Biochemist: How does a small protein grip exposed strands that mix greasy side chains with polar groups and arginines? That is the problem at this site on a Streptomyces CMP/dCMP-type deaminase domain-containing protein.

The target sequence is: MAGAAPVLTHNCGNAAADAQADLASMRNQLNMDQVGTSTPKKEGTLARLDYQGQTFYGMNAPGVQHSNPGGVMNMHLLHAEGDALAQAHRAGLRGGVATLHTDRAPCPFCRNNFAGMSRALNLNALMVYGPNGLAGVYSRQAGRYIRLR

The starting 65-residue minibinder is: DDIDYSNYPVLAIQFLPSGKIYVYFKMSKDEIRVFSVNTEKSKTFPTKDFEKLLKHPEKLSKLGV

Predicted structure:
Amino acid sequence: MAGAAPVLTHNCGNAAADAQADLASMRNQLNMDQVGTSTPKKEGTLARLDYQGQTFYGMNAPGVQHSNPGGVMNMHLLHAEGDALAQAHRAGLRGGVATLHTDRAPCPFCRNNFAGMSRALNLNALMVYGPNGLAGVYSRQAGRYIRLR
Amino acid sequence: DDIDYSNYPVLAIQFLPSGKIYVYFKMSKDEIRVFSVNTEKSKTFPTKDFEKLLKHPEKLSKLGV
């Protein structure tokens, strides 16, 4: 961390690769199909949010109950990404920078809603990593999510 | 910016106090590319400049990023 007050996040791939391995391990623990071994609809998506020292896991599927529907009630809860962010919101976490890892590329619906979800958490930035690396970044100053992959 | 970054590793993500965010891509052994999230502009620099740019990111906007 530099003394000129910029916060640097080194992305040499170690943390992102560790998170992808963790999501694959979590699929095994939950008896879920691994990505690429059946159909995308059956496999779903698993997400991991690292935020303020806590980790939240989200799953996409109608009827998934490990998220708290009282915090965010709309299509966000049908997606693993929204489910993980809603859990952080329900836990009362606000502000700062969050890192979201997904084991599938975020769909257009999620990409269109990362800014709204980030604003609900009052984030300065949201980094979104997919299976092929950094998928995009939400910036509060830019007011939107910028897709990189 | 018309570059497809899918095949280029990210070396760093840098957050400035101004709220600007820069992403540094490794383009080759000898070249890096700095992308501004806020402006969506980018520019290629020699790899040897990487540490200097990280230490003095305020200069990036004058360099077209």

Structural biologist: The structures here are predicted, and every change in binding is computed from them rather than measured. I'll flag target residues as such; all others are the binder's.

Biochemist: The first round mutates P to Y at position 17 and S to N at position 18. What happens?

Structural biologist: A large predicted loss. In this loop, P17 rests against target P6, and S18 makes a backbone hydrogen bond with target Q141. The variant cannot be placed reliably, and neither mutation can be blamed alone.

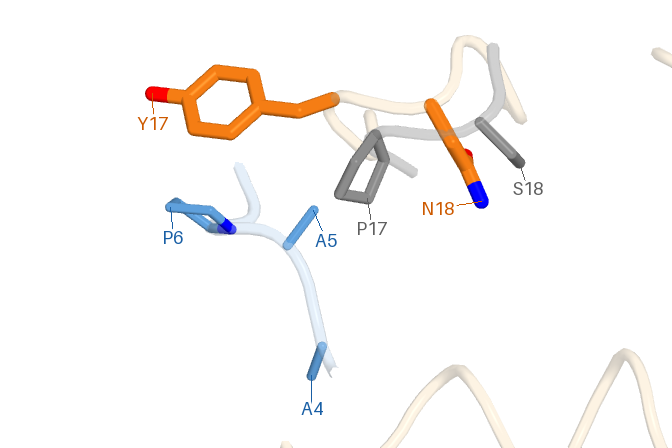
P to Y at 17 and S to N at 18, old side chains gray and new orange, with target A4, A5 and P6 in blue. Throughout, dashed lines are the polar contacts of just the one model drawn; the text goes by what most predictions agree on, which may be fewer bonds.

Biochemist: What about I to K at position 13?

Structural biologist: It is far inferior by the score. I13, on the first strand, lies against target M127 and L134. Lysine yields no dependable binding geometry, plausibly because burying a charge in that hydrophobic patch is costly.

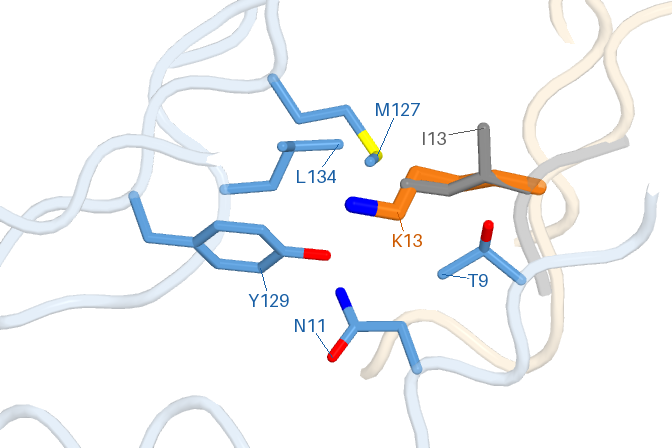
I to K at 13, overlaid on the parent's pose, with target M127, Y129 and L134.

Biochemist: And P to I at position 17 with E to D at position 40?

Structural biologist: Another large predicted loss, with no trustworthy pose. E40, on the fourth strand, forms a salt bridge with target R144 and touches target I146. Aspartate may be too short, or losing proline may loosen the loop.

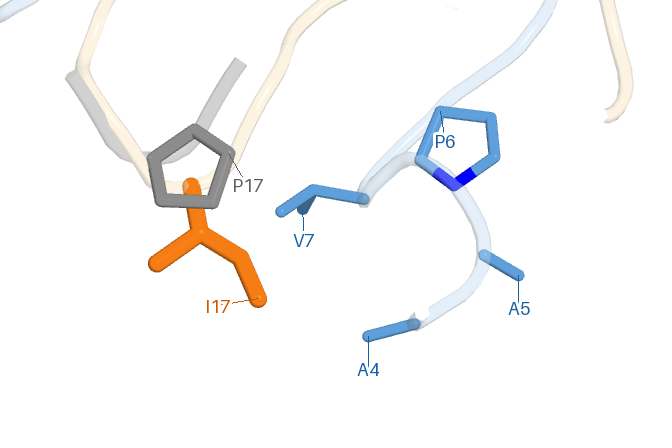
P to I at 17, with target A5, P6 and V7.

Biochemist: How do F to W at position 15 and P to K at position 17 fare?

Structural biologist: They are inferior by the score, so the parent sequence is still the original. F15, on the first strand, meets target V97, A125 and M127. Tryptophan might crowd them, but the proline goes too, and the variant's placement is uncertain.

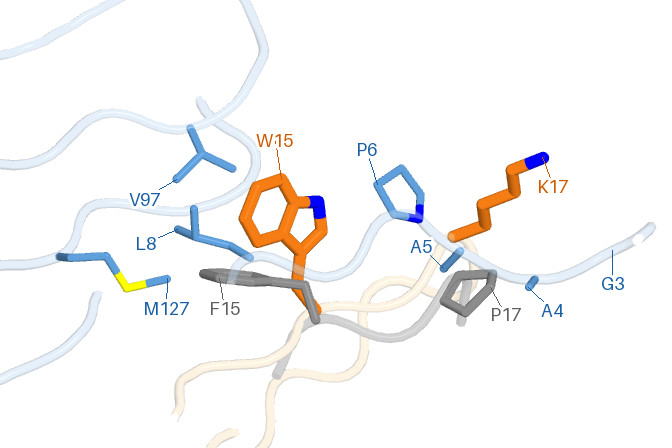
F to W at 15 and P to K at 17, with target P6, V97 and M127.

Biochemist: What does K to T at position 20 do?

Structural biologist: The score is essentially unchanged. Either residue on this second-strand site only grazes target Q141, suggesting that the charge matters little. Lysine stays.

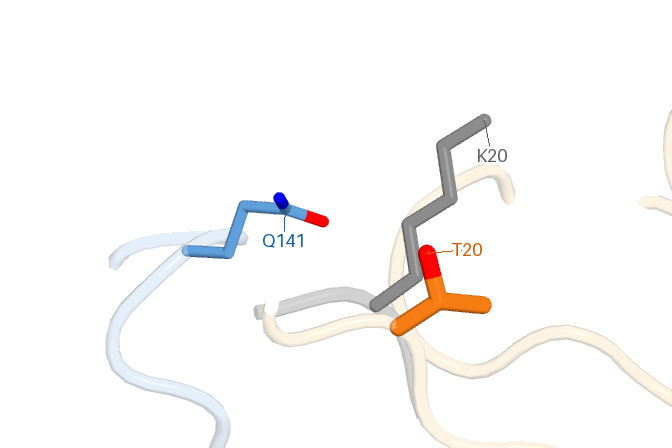
K to T at 20, with target Q141.

Biochemist: And F to V at position 15?

Structural biologist: A predicted gain, and the variant becomes the parent sequence. Where phenylalanine presses on target V97, A125 and M127, valine just brushes them and target V7. Lighter contact doesn't itself explain the gain; perhaps a small, beta-branched residue, which favors strand geometry, lets this strand settle against the target.

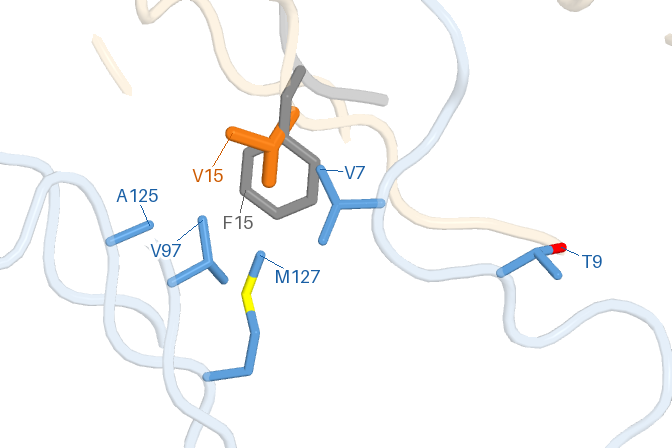
F to V at 15, with target V7, V97, A125 and M127.

Biochemist: The next round pairs V to I at position 23 with L to I at position 63.

Structural biologist: That pair is inferior by the score. Position 23, on the second strand, contacts target L134 either way, while position 63, in the second helix, makes no lasting contact. Elsewhere, N38 loses its hydrogen bond to target S139, so added bulk at 23 may shift the fit, though neither mutation is isolated.

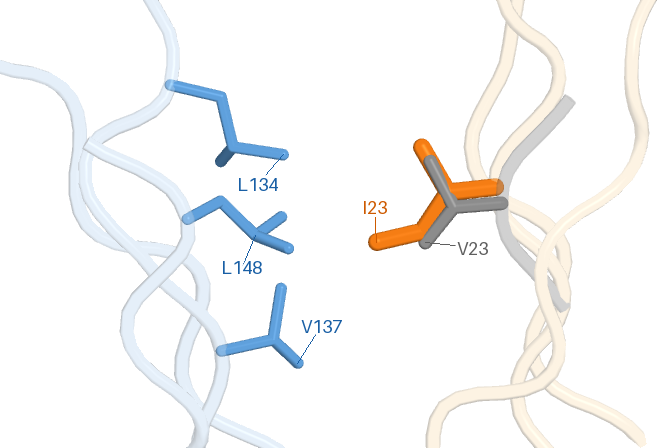
V to I at 23, with target L134, V137 and L148.

Biochemist: What about K to F at position 20?

Structural biologist: Roughly a tie, so it isn't kept. The ring leans on target Q141 more than lysine does, and Q14 gains a hydrogen bond to target T9. However, S18 loses its bond to target Q141, F25 leaves target L148, and E40 leaves target I146. These changes may cancel.

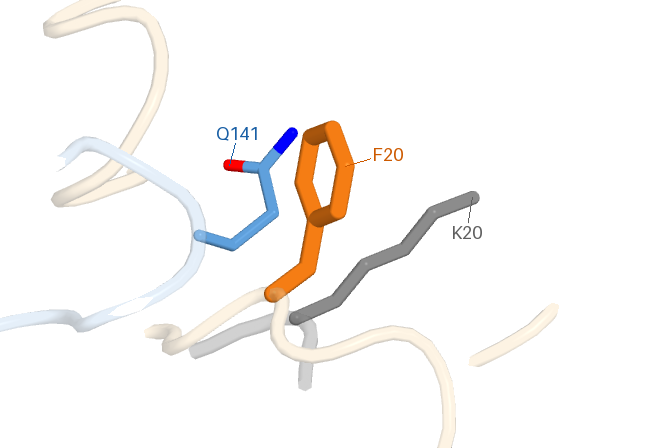
K to F at 20, with target Q141.

Biochemist: And V to Y at position 10 with S to L at position 18?

Structural biologist: The result is a predicted loss. Loop residue V10 sits against target L134. Tyrosine keeps that contact, adds target C12 and Y129, and hydrogen-bonds to target Y129 and the backbone of target H10. Nearby residues gain contacts too, and L18 retains the backbone bond to target Q141. The contacts don't explain this loss.

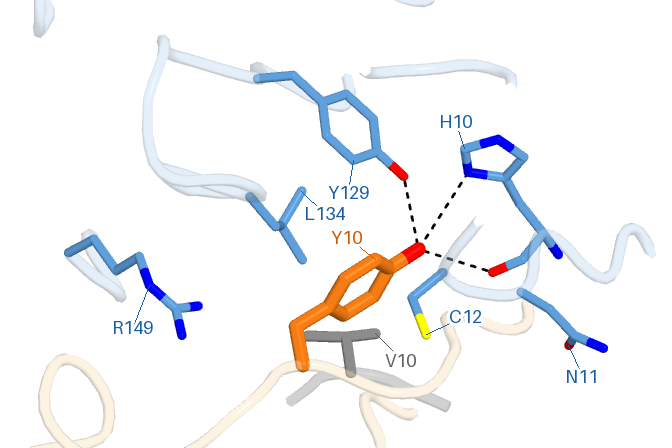
V to Y at 10, with target H10, C12, Y129 and L134.

Biochemist: How does L to P at position 11 fare?

Structural biologist: About level by the score, and leucine remains. On the first strand it skims target N11, while proline skims target H10, N11 and C12. Neither side chain seems to contribute much.

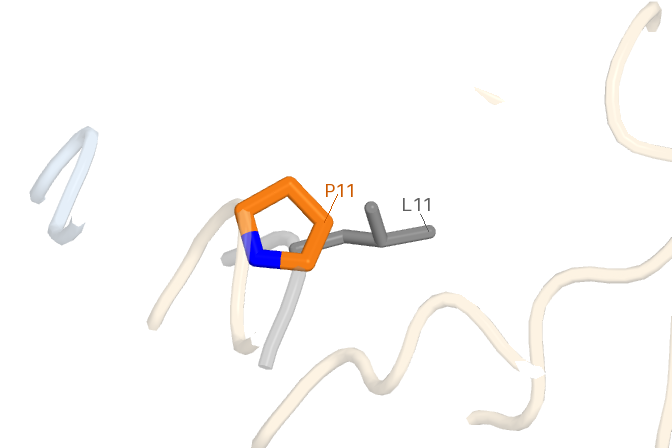
L to P at 11.

Biochemist: What of Y to F at position 8 with G to D at position 64?

Structural biologist: Together they are superior by the score, and both enter the parent sequence. Loop position 8 keeps its backbone hydrogen bond with target R149, and position 64, in the second helix, has no persistent target contact before or after. Neither the cause nor the responsible mutation is evident.

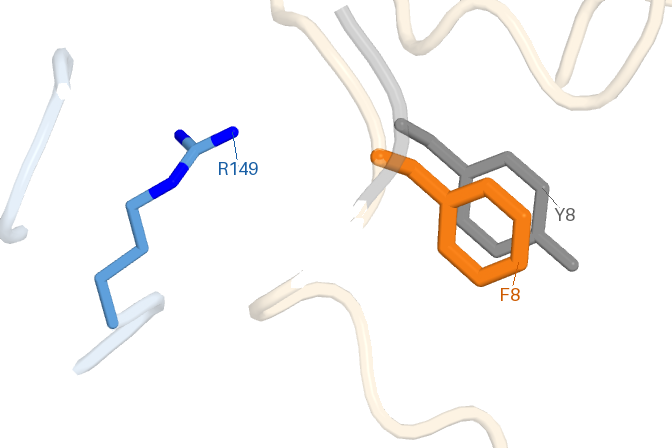
Y to F at 8, with target R149.

Biochemist: And E to G at position 40?

Structural biologist: The predicted loss is large. Glycine gives up the salt bridge to target R144 and the contact with target I146. N38 gains packing against target Q141, but S18 loses its bond there. Glutamate probably supplies both charge and reach, and glycine may also weaken the strand.

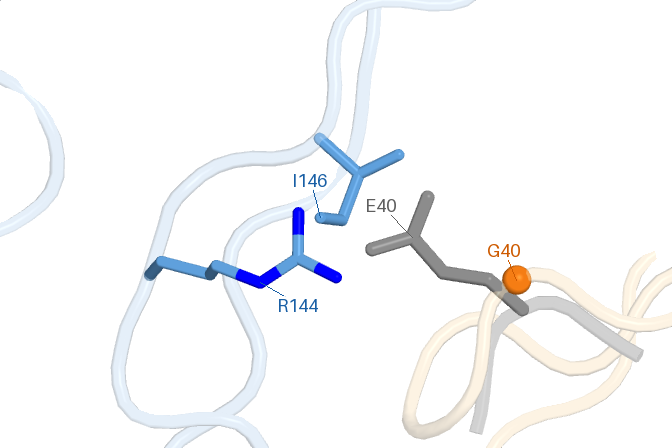
E to G at 40, with target R144 and I146.

Biochemist: The next round has F to Y at position 8 and I to V at position 13.

Structural biologist: That brings a predicted gain, and both carry forward. The restored tyrosine keeps the backbone bond to target R149. V13 retains isoleucine's backbone pairing with target H10 and its contact with target M127, but lets go of target L134. A smaller hydrophobic residue may fit more easily, although the credit can't be separated.

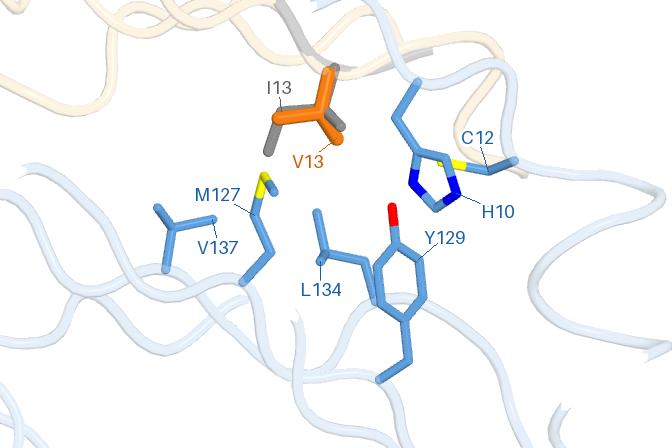
I to V at 13, with target H10, M127 and L134.

Biochemist: What about A to G at position 12 with F to Y at position 35?

Structural biologist: By the score, the pair is inferior. On the first strand, alanine lightly touches target T9 through C12, and glycine only target H10. On the third, F35 contacts target I146 and L148, while tyrosine keeps only the latter. A floppier strand or a hydroxyl beside nonpolar groups could be responsible.

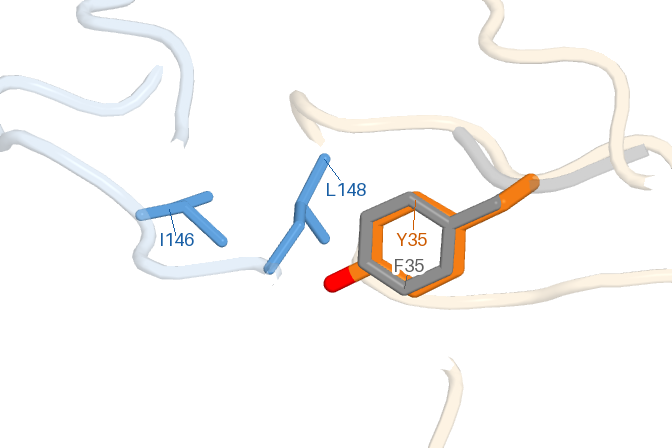
F to Y at 35, with target I146 and L148.

Biochemist: And S to A at position 18?

Structural biologist: A predicted loss. The backbone bond to target Q141 survives, so the contacts offer no explanation. Serine's hydroxyl may help shape the loop, which would also fit the rounds with asparagine and leucine.

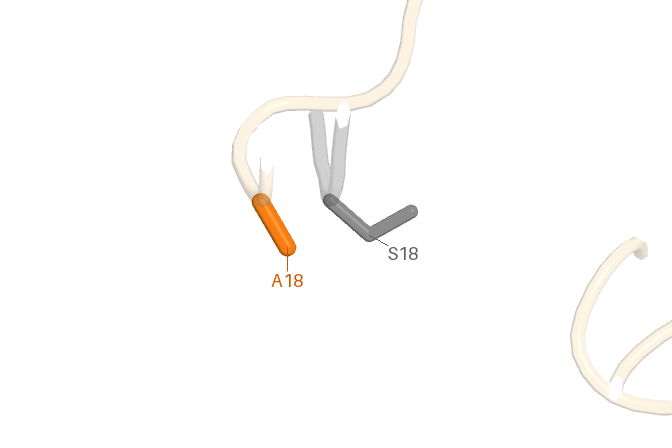
S to A at 18.

Biochemist: How about L to I at position 11 with A to I at position 12?

Structural biologist: That variant is inferior by the score. Both positions start with only glancing contacts. I11 now pairs its backbone with target N11, I12 lies against target L8, T9 and H10, and V13 reaches target L134. But V13 loses its pairing with target H10, S6 its backbone bond to target R149, and V10 its contact with target C12. The new contacts may displace more useful ones.

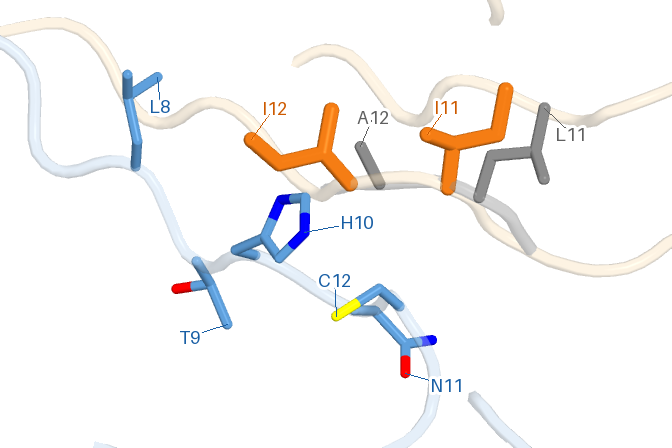
L to I at 11 and A to I at 12, with target L8 through C12.

Biochemist: Which design comes out best?

Structural biologist: The one carrying I to V at position 13, F to V at position 15 and G to D at position 64. It is far superior to the start by the score, and its interface is confidently predicted.

Its sequence is: DDIDYSNYPVLAVQVLPSGKIYVYFKMSKDEIRVFSVNTEKSKTFPTKDFEKLLKHPEKLSKLDV

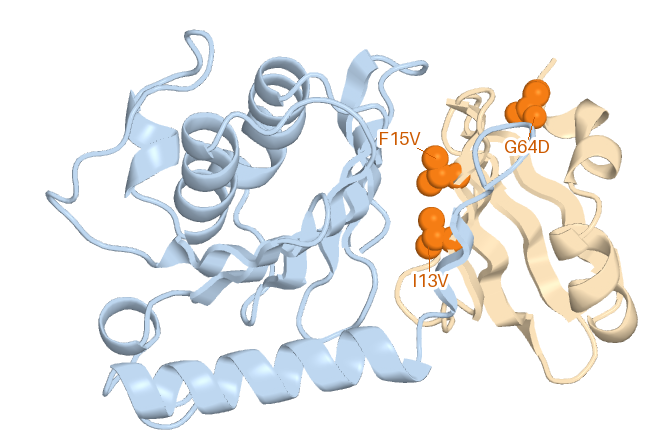
The final complex, target pale blue and binder pale orange, with side chains that differ from the start as orange spheres.

Biochemist: So what does this target want from a binder?

Structural biologist: The predictions favor a strand with compact hydrophobic side chains: V13 and V15 pair their backbones with target H10 and L8 while contacting target M127 and A125. Nonpolar V10, I21, V23, F25, F35 and V37 cover the patch formed by target L134, V137, I146 and L148.

Around that core, they favor glutamate at 40 for target R144, serine at 18 near target Q141, and probably proline at 17 against target A5 through V7. N38 hydrogen-bonds to target S139 and Q141, while S6 and Y8 make backbone bonds with target R149.

They argue against lysine at 13, trimming E40 or replacing S18 and, less certainly because those mutations come in pairs, against extra bulk at 10, 12, 15, 23 or 35. More contacts alone do not ensure stronger predicted binding.